The binder covers a surface of peptide-methionine (S)-S-oxide reductase from Christiangramia where tryptophan, tyrosine and phenylalanine rings lie among positively charged lysines and arginines. It is a 63-residue minibinder whose first and third helices supply most of the interface.

Target sequence: MKIGLGGGCHWCTEAVFKAVKGVHDVRQGYISAKDSPDKFYEGIVFNYDPELVKLEDLILIHLSTHQSMKDHSMRHKYRSALYVYDQLELEKTWETLKTVENSAGSKFITSVYELSSFKESRAEIRNYYQTDPQRPFCTRYIKPKLDLLFEEFKGLLKEQC

Starting binder: PPFTPEEEALAEDFRKLYSIALQDQIDIENEIQGPGYVSEETREQIELLQSDNVLEFIDAVAN

All structures and binding effects described here are predicted by computation, and none is an experimental result. Each step makes one or more swaps in the template, meaning the best binder so far.

The first step, Q45D in helix 2, is predicted to be tolerated, with no clear gain. The glutamine rests against the target's K77, and the aspartate forms a salt bridge with it. An exposed charge pair may only just repay the water it displaces. The template stays as it is.

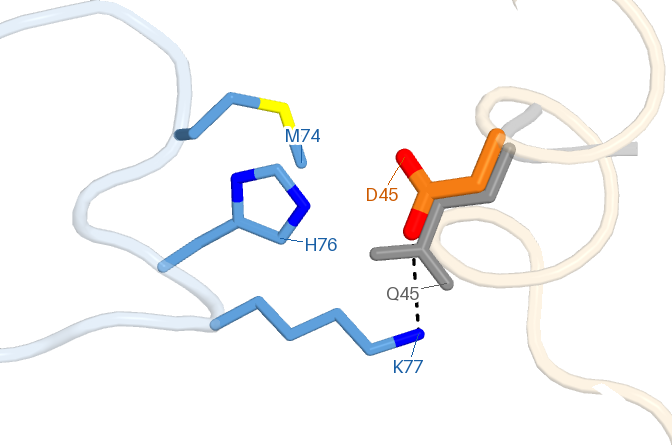
Q45D near target M74, H76 and K77, with the old side chain gray, the new one orange and target residues blue. Each close-up shows one of several predicted models, with close polar atoms joined by dashes; only those that persist from model to model count as bonds in the text.

Q25D, in helix 1, is computed to be neutral. A hydrogen bond to the target's K77 becomes a salt bridge, but other contacts shift, and the binder's D13 loses its hydrogen bond to target Y128. Gains and losses may cancel, and the swap is dropped.

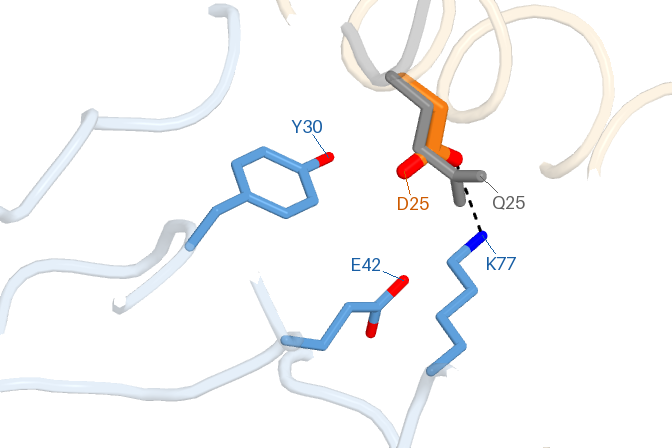
Q25D with target Y30, E42 and K77.

Pairing Y18F with I28A in helix 1 gives a poorer predicted binder. Phenylalanine still meets the target's W11 but lacks the hydroxyl that bonded to Y78. Isoleucine lay against target Y30, F40 and K119, whereas alanine only grazes K119. Either loss could be responsible, and neither swap is kept.

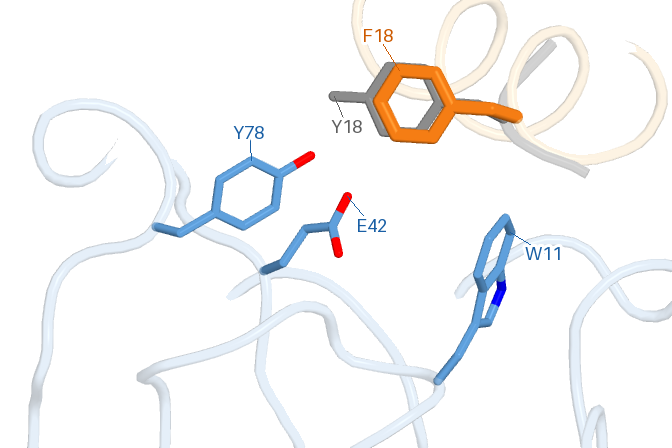
Y18F beside target W11, E42 and Y78.

In helix 3, L55M with E56D leaves predicted binding about the same. The leucine only brushes the target's Y141, and neither the methionine nor either acid at position 56 has a lasting contact. Positions so peripheral probably have little to offer, and the template stands.

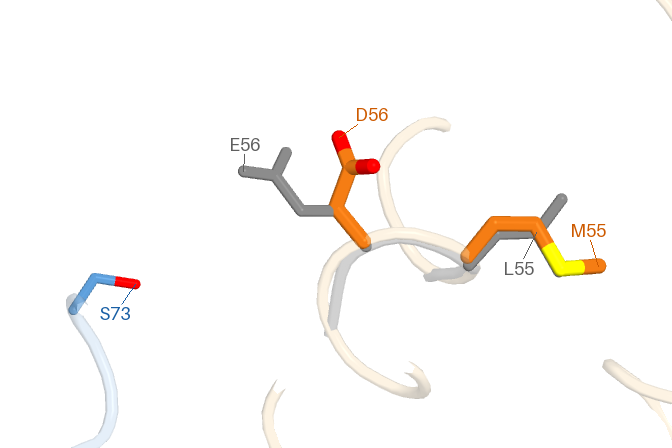
L55M and E56D with target S73.

The next step combines I20D and Q23W in helix 1 and is computed to be neutral. Aspartate keeps the isoleucine's contacts with target R122 and I125 but not E124. Tryptophan, for all its size, hardly reaches R122, against which the glutamine packed. Both swaps are set aside.

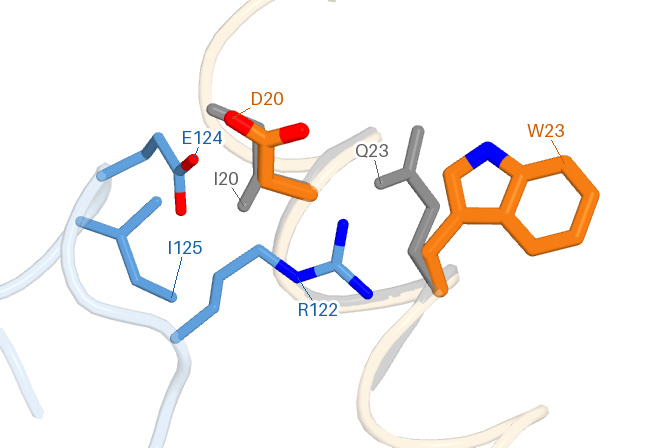
I20D and Q23W near target R122, E124 and I125.

A60S, in helix 3, is predicted to be tolerated but is not adopted. Serine sits against the target's M74 as alanine did, while a backbone hydrogen bond to target H72 disappears. The added hydroxyl finds no bonding partner on the target.

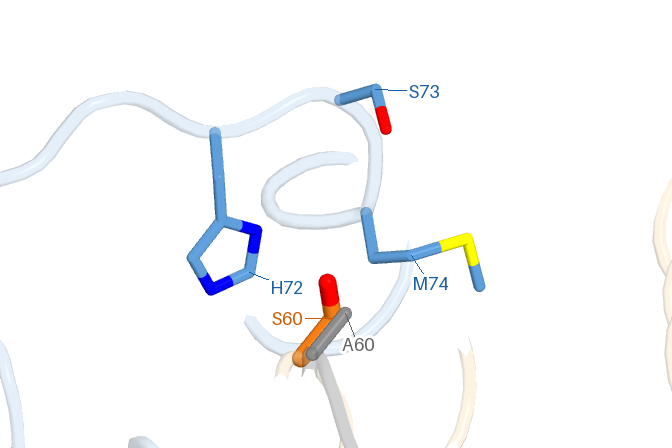
A60S with target H72, S73 and M74.

D13E, in helix 1, is predicted to be advantageous. Both acids hydrogen-bond to the target's Y128 and lie against R135 and P136. Glutamate gives up the salt bridge to R135, but it reaches target F137 and hydrogen-bonds to its backbone. The extra methylene probably lets the carboxylate trade a flexible partner for a more firmly positioned one. This design becomes the template.

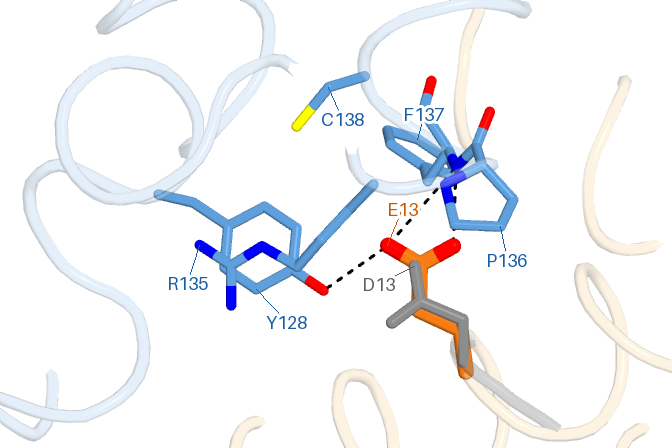
D13E among target Y128, R135, P136, F137 and C138.

Q33N in helix 1, together with L48M in helix 2, makes no clear difference to predicted binding. Neither amide at position 33 engages the target, and methionine loses the leucine's marginal touch on target M74. Little changes at the interface, and the pair is left behind.

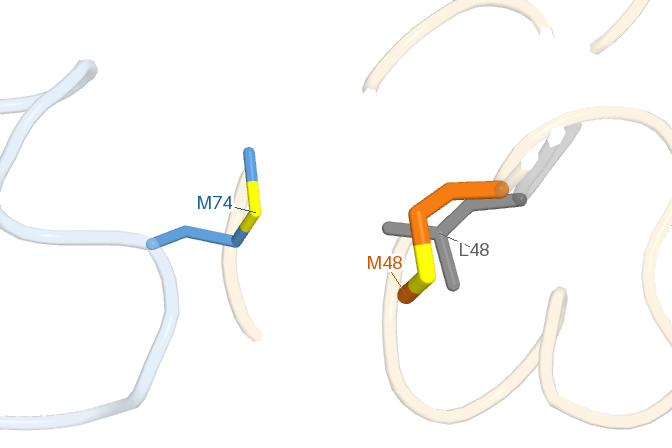
L48M beside target M74.

Combining Q45D in helix 2 with V61I in helix 3 yields a better predicted binder. In this template the glutamine lies against target M74 and K77, whereas aspartate hydrogen-bonds to H76 and forms a salt bridge with K77. Isoleucine preserves the valine's backbone hydrogen bond to target C9 and its packing against C9 and Y78, and also reaches M74.

Since Q45D alone was neutral, it is tempting to credit the larger hydrophobic side chain. However, that step used an earlier template, and V61I is not tested alone, so the gain belongs to the pair. Both swaps enter the template.

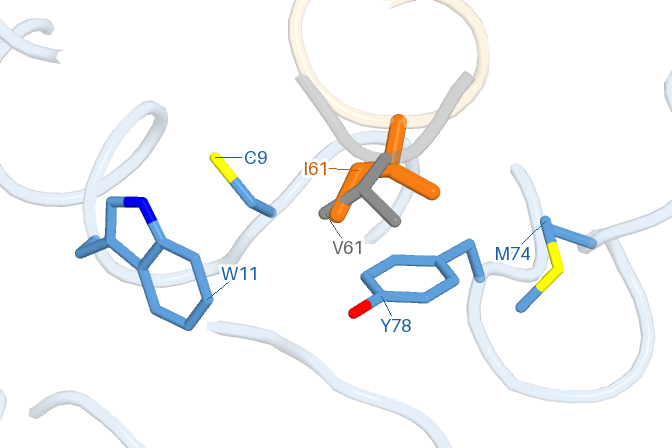
V61I with target C9, W11, M74 and Y78.

E41D, in helix 2, is computed to be neither favorable nor unfavorable. The shorter acid keeps the salt bridge to target K39, hydrogen-bonds to H76 where glutamate simply touched it, and meets K77. Losses elsewhere, including the bond from binder T42 to target K77, may offset this. The template retains glutamate.

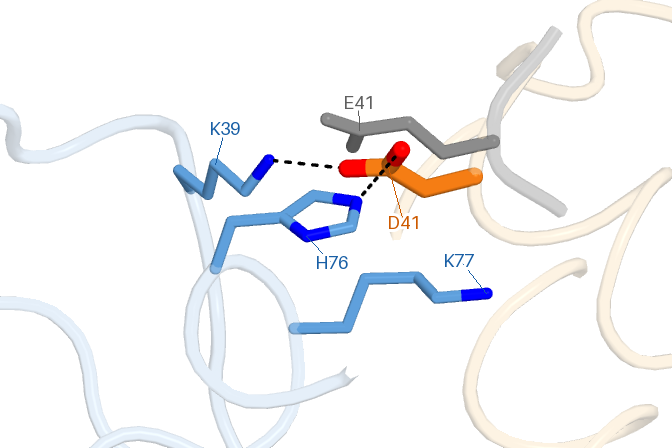
E41D near target K39, H76 and K77.

At the end of helix 3, A62Y is predicted to be damaging. Tyrosine keeps the alanine's contacts with target F137 and Y141 and adds C9 and Y78, but the backbone hydrogen bond to target K145 is lost. The binder's F14 and Y18 also come away from target W11. The large ring seems to win local contacts by unseating helix 1, and the swap is discarded.

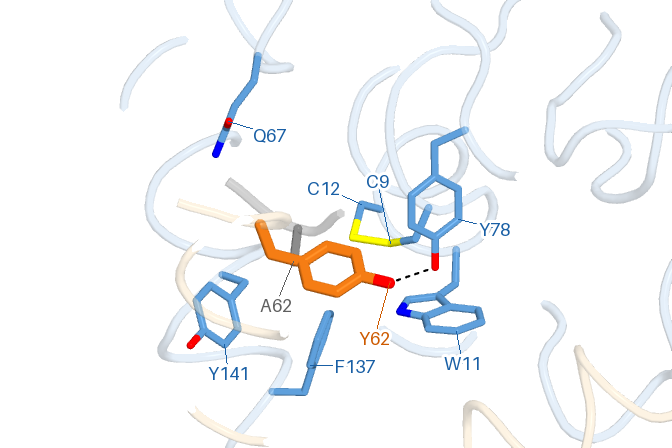
A62Y among target C9, W11, C12, Q67, Y78, F137 and Y141.

Y18K, in helix 1, is computed to be favorable. Like tyrosine, lysine lies against the target's W11 and Y78 and hydrogen-bonds to Y78, but it also forms a salt bridge with target E42. Its hydrocarbon stem apparently stands in for the ring while its charged tip adds a partner. Lysine joins the template.

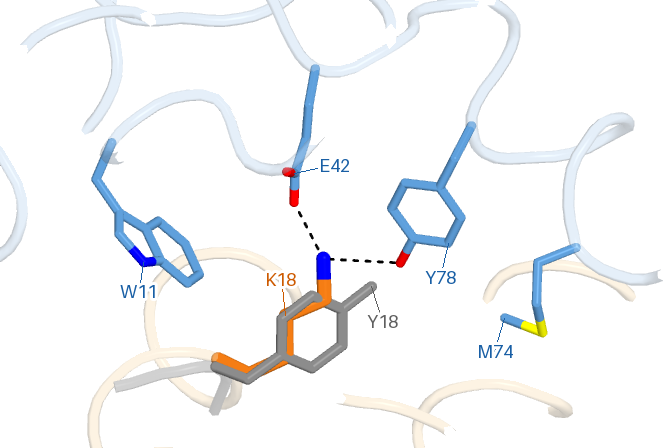
Y18K with target W11, E42, M74 and Y78.

Next door, L17D is predicted to be tolerated. Leucine contacts target W11, I125 and Y128. Aspartate loses I125 but gains a hydrogen bond to Y128 and a salt bridge to target R135. Meanwhile the binder's E13 loses its hydrogen bonds to target Y128 and F137, suggesting that the neighboring acids compete for one polar site. Leucine stays.

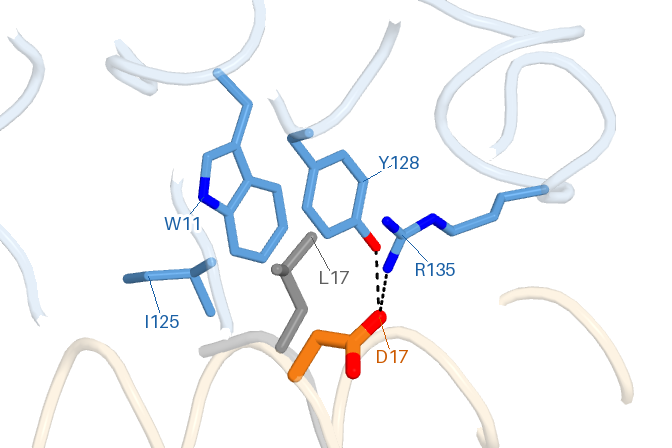
L17D beside target W11, I125, Y128 and R135.

With N63Q at the binder's C-terminus, predicted binding is essentially unchanged. Both residues rest against target Q67 and Y141 and bond to Q67 backbone to backbone. Glutamine adds a side-chain hydrogen bond to Q67, perhaps worth little at a mobile chain end. It is not carried forward.

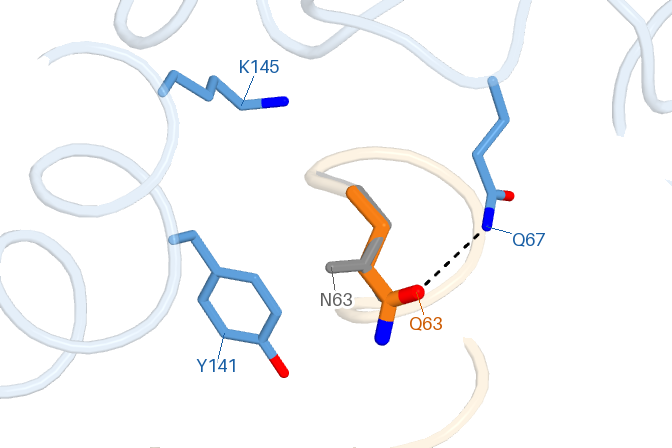
N63Q near target Q67, Y141 and K145.

D24T with E31A, both in helix 1, is computed to be unfavorable. The aspartate fits against target Y30, S121 and R122, hydrogen-bonding to Y30 and the R122 backbone and pairing with that arginine's charge. Threonine manages only contact with Y30 and a hydrogen bond to R122. Alanine removes the glutamate's salt bridge to target K119. Stripping acids from this basic patch probably explains the result, though their shares cannot be separated. The template keeps both acids.

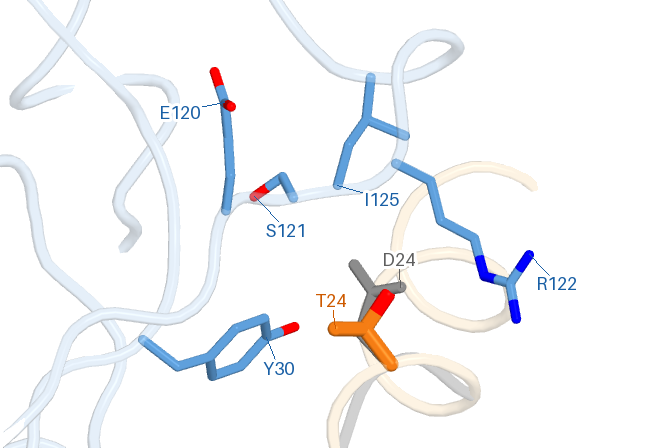
D24T with target Y30, E120, S121, R122 and I125.

I20F, in helix 1, gives a comparable predicted binder. The ring keeps the isoleucine's contacts with target R122 and I125 and extends to E124, but is not adopted. As aspartate was also tolerated here within a pair, this position appears permissive.

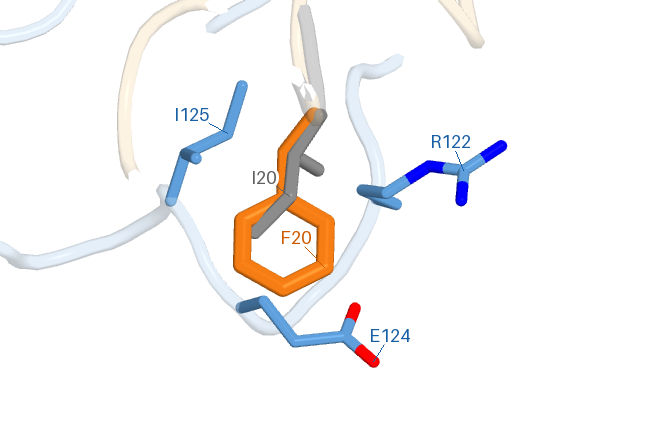
I20F beside target R122, E124 and I125.

The best design overall carries D13E, Y18K, Q45D and V61I. It is a far better predicted binder than the starting design, and its interface is modelled with confidence.

Final binder: PPFTPEEEALAEEFRKLKSIALQDQIDIENEIQGPGYVSEETREDIELLQSDNVLEFIDAIAN

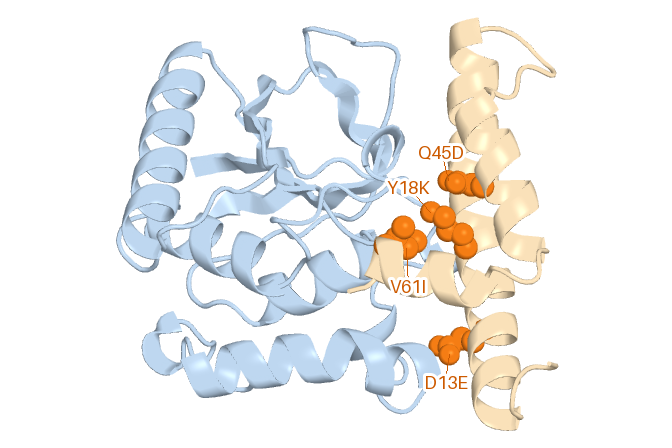
The final complex, with the target pale blue, the binder pale orange and the side chains changed by D13E, Y18K, Q45D and V61I as orange spheres.

Against this target, the predictions favor a hydrophobic center surrounded by well-placed charges. In the modelled complex, binder L10, F14, L17, F57 and I58 cover target W11, M74, F137 and Y141, although position 17 also tolerates aspartate. Binder position 13 does better with an acid long enough to reach the backbone of target F137, and position 18 with a lysine that lies along target W11 and Y78 and pairs with E42. Aspartate at binder position 45, facing target K77, is favored in combination with isoleucine at 61, whose backbone bonds to target C9. Around target Y30, K119 and R122, the predictions support keeping acids at binder positions 24 and 31 and a sizeable hydrophobic residue at 28, though that evidence comes from paired swaps.

The predictions argue against trimming those side chains and against a bulky ring at binder position 62, where alanine fits. They offer little reward for changes at the periphery, or for new polar contacts that displace existing ones.